# Reshaping a Minibinder's Contact Surface on L-Fucose Mutarotase

The surface covered here is a largely greasy patch on L-fucose mutarotase, formed by helices and neighboring loops and edged with charged residues. The binder is a 66-residue minibinder that lays two helices across it. All structures and binding effects described below are computed estimates from models, and none has been tested in the laboratory.

Target sequence, L-fucose mutarotase: MTILKGIPKILPPELLFALAKMGHGDELVLGDANFPSESVGAHTPCNVIRCDALGAVDLLKAILQVLPLDTTCGPCALMEMMDMHKAAGWKTPIWDEYKAAVKEAEGRTIDFEEVERFAFYERAKKAYVVVATGEEAFYANIILKKGIIGSTGSD

Starting binder sequence: HSVIEEVEELMAGASPERAAFYELLLVLLRRREARGLGSRRAQRRVLEAFGRLMDEWERRQRERRH

Predicted complex (target, then binder):
């Protein structure tokens, strides 16, 4: 901890620059290992930033140290599980880790939106950036919406 | 005065691109302070490290223009 300069080393410079360039209301996608990051990211201004050696939870925590989330609507979206996977008893424990990470960073509990798979892809194509991770957990994709700078601080 | 105040002053005089990075840095510094991690010395080191990243980004942009 003390040997870190306080900037999360996990954030590559290119990602940090993309986060700075996002405007209020722009979105960022964290894609798991199965997400079609290249085809979706080709639609975005920053294309794909590849973080294939990284898990999504650690990366999310690092992003949230510098990225304020939107406060006017739900700033976090997950991909709704398909009926066949619900019927097969699939579980998504990583969603609890995401909710904990967001609560820690934002200091409030945020309700996560669950977006149908096809609609999730269409929304992701409109994001500012797609970050491809090596996350192998089921249904680990998440979309974050950037808020107003200073919305998390006091005046 | 605090490192946060120094960054606010730097941001006011910065180009639009540099100002965007200072905004990101302010979020980081404020969240660190809220968590009790923000001694003046520690925040100074973060500012200096962030400045090196900003300089590297600017260097890369100049190279892309060629």
């Amino acid at each position: 901890m003390t040997i870190l300069k306080g900037i999360p080393k996990i954030l590559p410079p290119e990602l940090l620059f993309a986060l700075a360039k996002m405007g209020h209301g722009d979105e960022l996608v964290l894609g798991d290992a199965n997400f079609p990051s290249e085809s979706v990211g080709a639609h975005t201004p920053c294309n794909v930033i590849r973080c294939d050696a990284l898990g999504a939870v650690d990366l999310l925590k690092a992003i949230l140290q510098v990225l304020p989330l939107d406060t006017t609507c739900g700033p976090c979206a997950l991909m709704e599980m398909m009926d066949m996977h619900k019927a097969a008893g699939w579980k998504t424990p990583i969603w609890d880790e995401y909710k904990a990470a967001v609560k820690e960073a934002e200091g409030r509990t945020i309700d996560f939106e669950e977006v149908e798979r096809f609609a999730f892809y269409e929304r992701a194509k409109k994001a500012y950036v797609v970050v491809a991770t090596g996350e192998e957990a089921f249904y680990a994709n998440i979309i974050l919406k950037k808020g107003i700078i200073g919305s998390t601080g006091s005046d | 005065h605090s490192v946060i105040e120094e960054v606010e002053e730097l941001m006011a005089g910065a180009s639009p691109e540099r100002a965007a990075f200072y905004e990101l840095l302010l979020v980081l510094l404020r969240r660190r302070e809220a968590r009790g991690l923000g001694s003046r010395r520690a925040q100074r080191r973060v500012l200096e490290a962030f400045g090196r990243l900003m300089d590297e980004w600017e260097r890369r942009q100049r190279e892309r223009r060629h």

In the starting model, helix 2 of the binder supplied Phe21, Leu24, Val27 and Leu28, which lay against target residues including Phe17, Ala20, Val66 and Ile149. Binder Arg31 paired with target Glu106 and hydrogen-bonded to the backbone of target Leu64. Helix 3 added Phe50, Leu53 and Trp57, which met target Ile7, Leu16 and Phe17. This design was the first running best. Each variant below was compared with the running best of its moment and replaced it only if predicted to bind better.

## 1. Arg31 to Tyr and Val46 to Met

With these two swaps introduced, the predicted verdict for binding was a large impairment, so the running best was kept. Arg31 had held target Glu106 and the backbone of Leu64, while Val46 had touched target Gly6. The model gave no reliable placement for either new side chain. Tyrosine carries no positive charge to pair with Glu106, which probably hurt, though the two swaps cannot be separated.

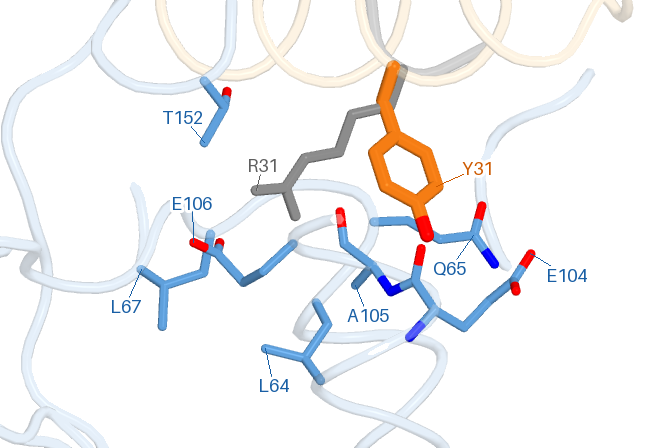
Arg31 to Tyr on the binder, laid onto the earlier pose, with the old side chain gray, the new one orange and target residues including Leu64 and Glu106 blue. Here and below, any dashes link polar atoms that lie close in one sampled model; some don't hold up in repeat predictions, and the text doesn't count them.

## 2. Phe21 to Ser and Leu24 to Tyr

For this double variant, predicted affinity for the target fell far below that of the running best, which stayed in place. Phe21 had covered target Phe17 and Ala20, and Leu24 had sat among Leu16, Leu19, Ala20 and Val66. Neither replacement was placed dependably. Serine is small and polar, so the loss of greasy surface at position 21 may have contributed; the share due to Tyr24 is unknown.

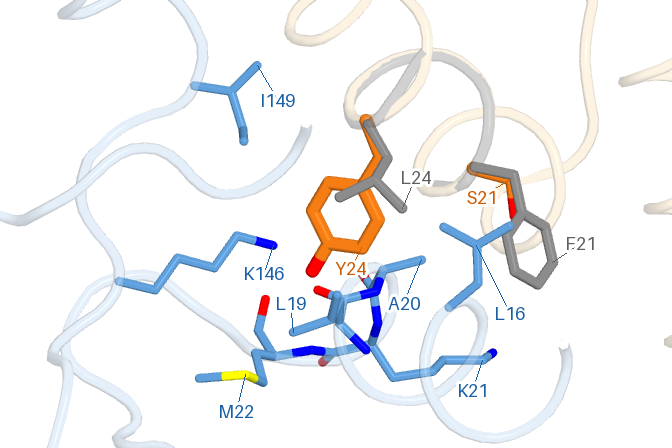
Leu24 to Tyr and Phe21 to Ser on the binder, laid onto the earlier pose near target Leu16, Leu19 and Ala20.

## 3. Leu28 to Ser and Arg60 to Leu

Together, these swaps were predicted to render the binder much less potent than the running best, and they were dropped. Leu28 had rested on target Ile7, Gln65 and Val66, whereas Arg60 had only grazed Pro13. Neither new residue had a trustworthy position. A short polar serine is a poor match for Ile7 and Val66, a likely but unproven cause given the second swap.

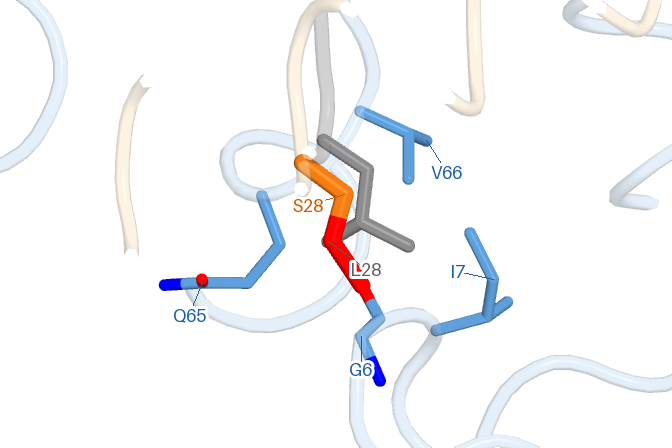
Leu28 to Ser on the binder, near target Gly6, Ile7, Gln65 and Val66.

## 4. Val27 to Trp

With this single swap introduced, the predicted verdict was again a large impairment, and the running best did not change. Val27 had touched target Val66, Pro68 and Ile149. Tryptophan is also hydrophobic but far bulkier, and the model could not place it with confidence. Its size is the likeliest problem at a spot that had held a compact side chain.

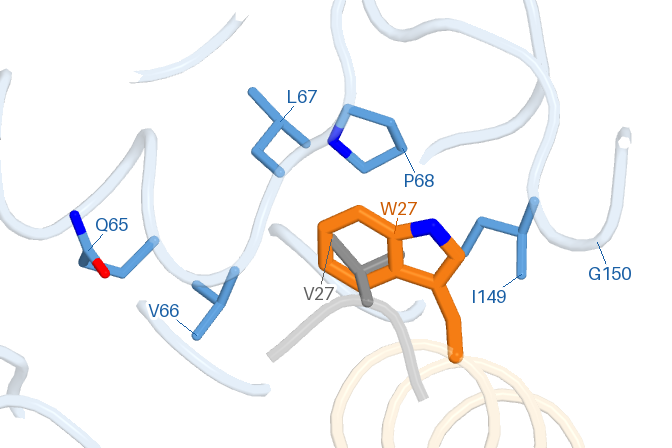
Val27 to Trp on the binder, near target Val66, Pro68 and Ile149.

## 5. Leu24 to Phe and Arg30 to Thr

For this variant, predicted affinity dropped far below that of the running best, which was retained. Leu24 had sat against target Leu16, Leu19, Ala20 and Val66; Arg30 had made only slight contact with Gly150. No dependable pose emerged for either replacement. Phenylalanine keeps the greasy character but adds a rigid ring, which may have fitted poorly, although Thr30 was present too.

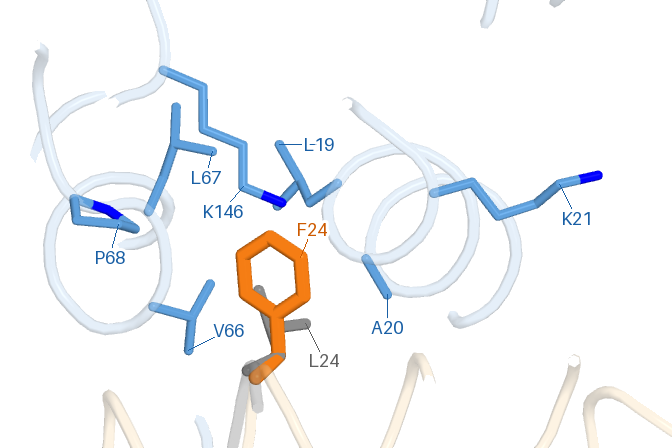
Leu24 to Phe on the binder, near target Leu19, Ala20 and Val66.

## 6. Phe50 to Leu

This swap was predicted to render the binder less potent than the running best, so it was not carried forward. Phe50 had touched target Ile7 and Leu16; Leu50 kept only Ile7. Binder Arg32 gained hydrogen bonds to Gln65 and the backbone of Gly6, yet Glu17 lost its salt bridge with Lys21 and Leu53 lost Ile7. The smaller, non-aromatic side chain probably covered less of the target.

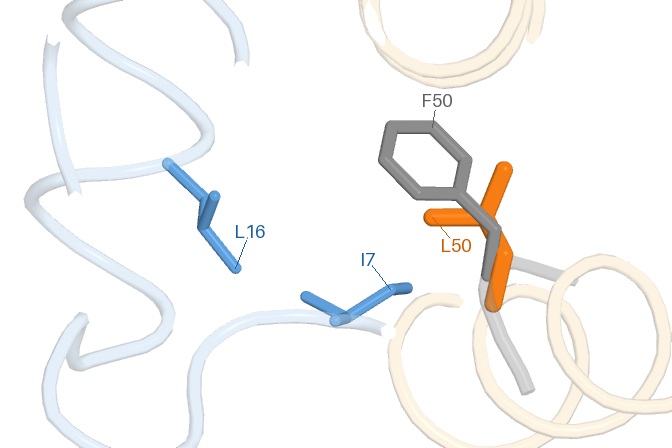
Phe50 to Leu on the binder, near target Ile7 and Leu16.

## 7. Arg30 to Leu

With this swap introduced, the predicted verdict was essentially no change, and the running best stayed as it was. Arg30 had lightly touched target Gly150, and Leu30 lightly touched Ile149 instead. Nearby, binder Leu26 gained contact with Ile149, while Glu17 lost its salt bridge with Lys21. The side chain seems to have had little to do at this edge, whether charged or greasy.

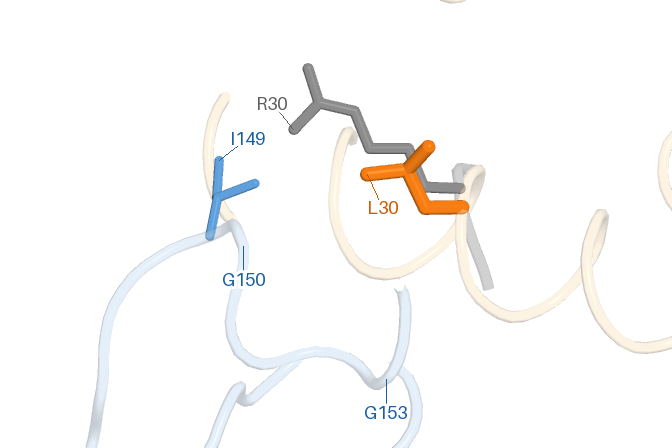
Arg30 to Leu on the binder, near target Ile149, Gly150 and Gly153.

## 8. Ala20 to Tyr

For this variant, predicted affinity fell far below that of the running best, which was kept. The binder's Ala20 had lain lightly against the target's own Ala20. The tyrosine had no reliable position in the model. A large ring replacing a tiny side chain, where two alanines had faced each other, probably lacked room.

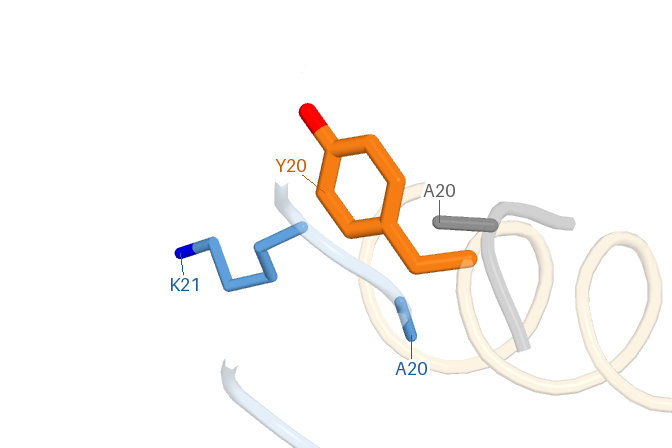
Ala20 to Tyr on the binder, near target Ala20 and Lys21.

## 9. Arg31 to Met and Leu53 to Lys

This pair was predicted to render the binder much less potent than the running best, and neither swap was kept. Arg31 had bonded to target Glu106 and the backbone of Leu64, and Leu53 had touched Ile7. Both replacements were poorly resolved. Methionine cannot form a salt bridge with Glu106, a plausible part of the loss, but the charged Lys53 may share the blame.

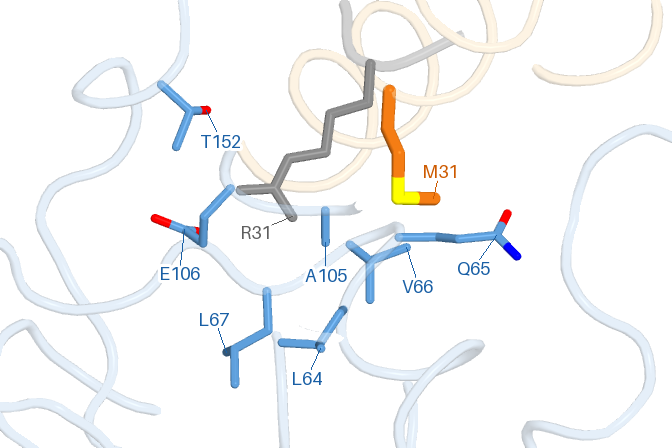
Arg31 to Met on the binder, laid onto the earlier pose near target Leu64, Ala105 and Glu106.

## 10. Ala20 to Thr and Arg45 to Trp

With both swaps introduced, the predicted verdict was impairment, and the running best held its place. Binder Ala20 had lightly met target Ala20, and Arg45 had lightly met Lys5. Neither new side chain was placed with confidence. Threonine's extra bulk may have been unwelcome, but the contacts do not show which swap mattered.

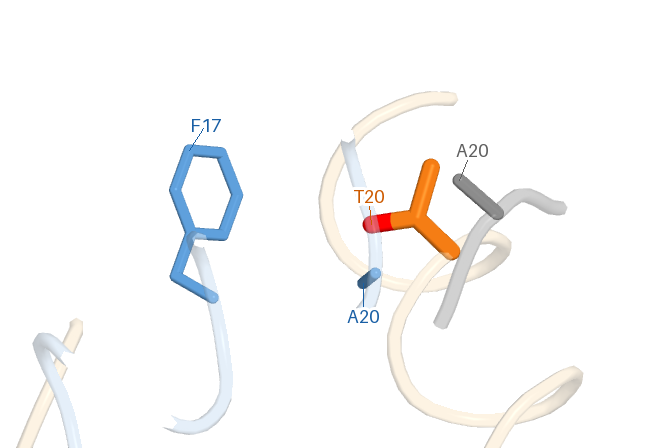
Ala20 to Thr on the binder, near target Phe17 and Ala20.

## 11. Arg35 to Asn

For this variant, predicted affinity fell relative to the running best, which carried on unchanged. Arg35 had made slight contact with target Gln65 and Glu104; Asn35 had no lasting contact. Binder Glu17 also lost Lys21, and Phe50 lost Leu16. Asparagine is shorter and uncharged, so it probably gave up a favorable attraction to Glu104.

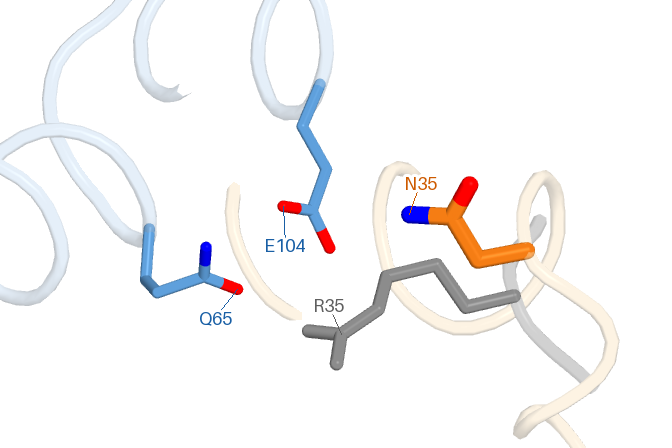
Arg35 to Asn on the binder, near target Gln65 and Glu104.

## 12. Arg31 to Asn

This swap alone was predicted to render the binder less potent than the running best, and it was set aside. Arg31 had paired with Glu106 and hydrogen-bonded to the backbone of Leu64. Asn31 hydrogen-bonded to the backbone of Gln65 instead, and several greasy contacts from Leu28, Phe50 and Leu53 thinned out. The new bond probably did not make up for the lost charge pairing.

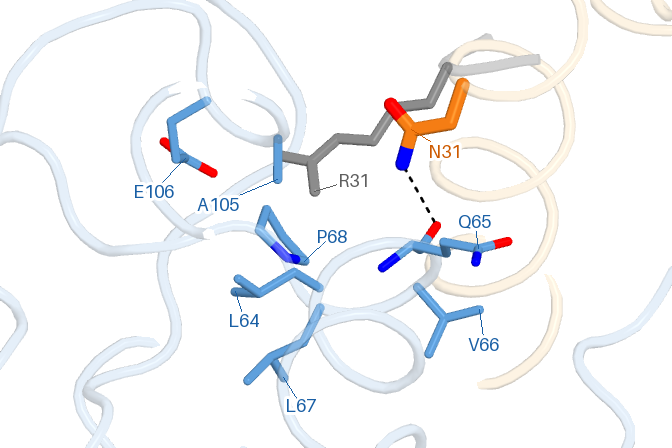
Arg31 to Asn on the binder, near target Leu64, Gln65 and Glu106.

## 13. Val27 to Thr

With this swap introduced, the predicted verdict was improvement, and the variant became the running best. Val27 had touched target Val66, Pro68 and Ile149; Thr27 kept the first two and lost Ile149. Binder Leu28 gained a backbone-to-backbone hydrogen bond with Gln65, while Glu17 lost its salt bridge with Lys21. Threonine is close to valine in size, which may explain why it was tolerated, but these mixed contacts do not clearly explain the gain.

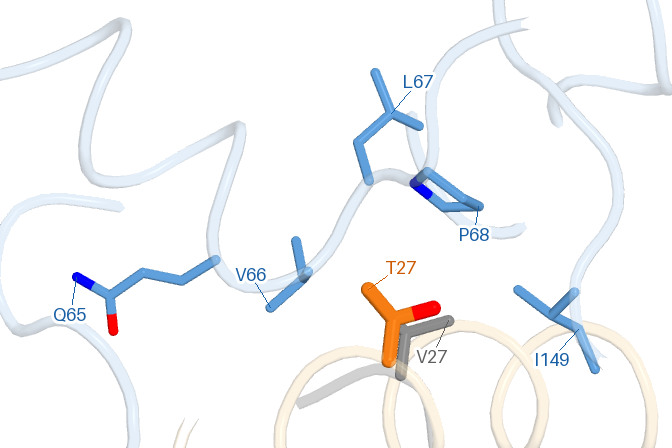
Val27 to Thr on the binder, near target Val66, Pro68 and Ile149.

## 14. Leu25 to Ala and Trp57 to Tyr

For this double variant, predicted affinity rose far above that of the running best, and both swaps were carried forward alongside Thr27. Residue 25 had no steady target contact before or after. Trp57 had covered target Phe17; Tyr57 kept that contact and added packing and a hydrogen bond with Lys21. Arg32 also gained hydrogen bonds to Gln65 and the backbone of Gly6. Tyrosine's mix of ring and hydroxyl suits a greasy residue beside a charged one, but the gain cannot be assigned to either swap alone.

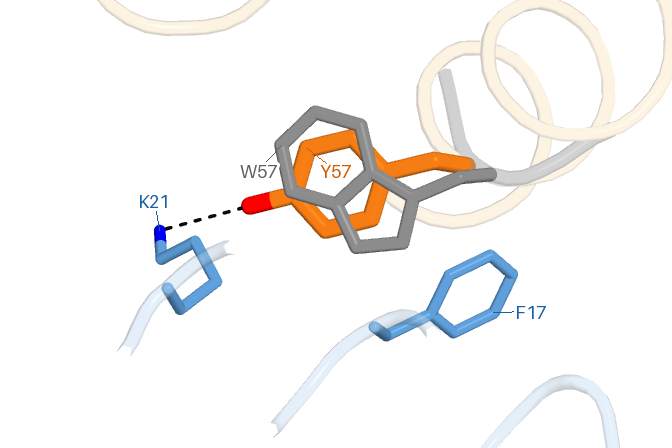
Trp57 to Tyr on the binder, near target Phe17 and Lys21.

## 15. Arg32 to Pro

This swap was predicted to render the binder much less potent than the new running best, which was kept. Arg32 had hydrogen-bonded to target Gln65 and the backbone of Gly6; Pro32 made no steady contact. Elsewhere, Glu23 lost its hydrogen bond to His24 and Arg35 its salt bridge with Glu104. Proline is a poor fit within a helix, so the damage probably spread beyond one side chain.

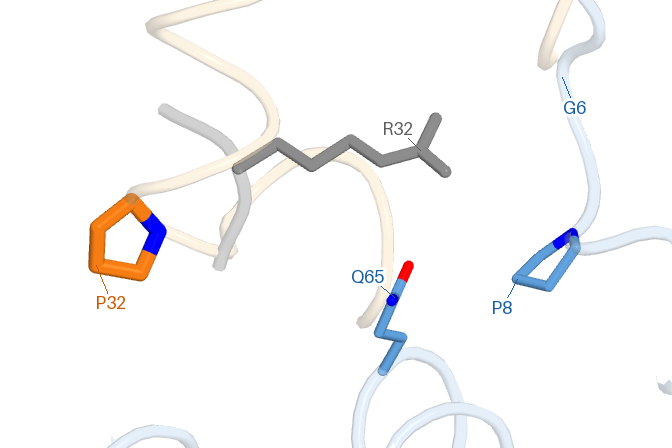
Arg32 to Pro on the binder, near target Gly6, Pro8 and Gln65.

## 16. Glu23 to Tyr and Leu28 to Tyr

With both swaps introduced, the predicted verdict was impairment, and the running best stood. Glu23 had paired with target Lys146 and hydrogen-bonded to His24; Tyr23 instead bonded to the backbone of Gly147, Ile148 and Ile149. Tyr28 still touched Gln65 and Val66 and added Pro8, but Arg32 lost its bonds to Gly6 and Gln65. Losing the negative charge opposite Lys146 may have cost more than the new contacts returned, though the swaps were not separated.

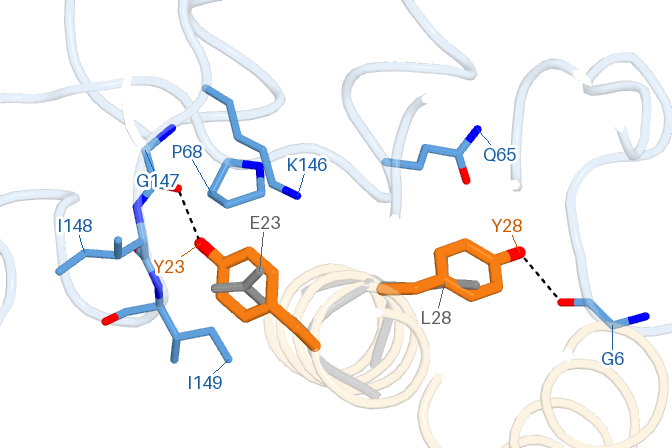
Glu23 to Tyr and Leu28 to Tyr on the binder, near target Gln65, Lys146 and Ile149.

## The best design and what this target wants

The best design overall carried Val27 to Thr, Leu25 to Ala and Trp57 to Tyr, and its predicted affinity was far above that of the start.

Final binder sequence: HSVIEEVEELMAGASPERAAFYELALTLLRRREARGLGSRRAQRRVLEAFGRLMDEYERRQRERRH

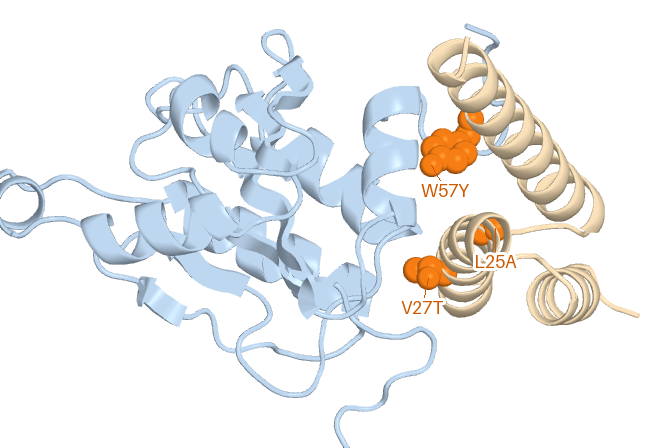
The whole final complex, with the target pale blue, the binder pale orange and the side chains that differ from the start shown as orange spheres.

The predictions favored a greasy core framed by well-placed charges. Along helix 2, Phe21, Leu24 and Leu28 covered target Phe17, Ala20 and Val66; every swap tried there scored worse, though always alongside another. Position 27 favored a compact side chain, with threonine preferred over valine and tryptophan strongly disfavored. Binder Ala20 seemed best left small.

Arginine was the better choice at position 31, facing Glu106, since all three replacements lost ground, asparagine on its own. Arg35, near Glu104, and Arg32, near Gly6 and Gln65, also appeared worth keeping. Glu23 suited Lys146 and His24, but its only test was a paired one. Position 30 tolerated leucine.

On helix 3, Phe50 was favored over leucine, and Leu53 should probably stay greasy. Tyr57 looked promising against Phe17 and Lys21, with the caution that it arrived together with Ala25. The things to avoid were oversized side chains in tight spots, lost charge pairs and proline within the helix.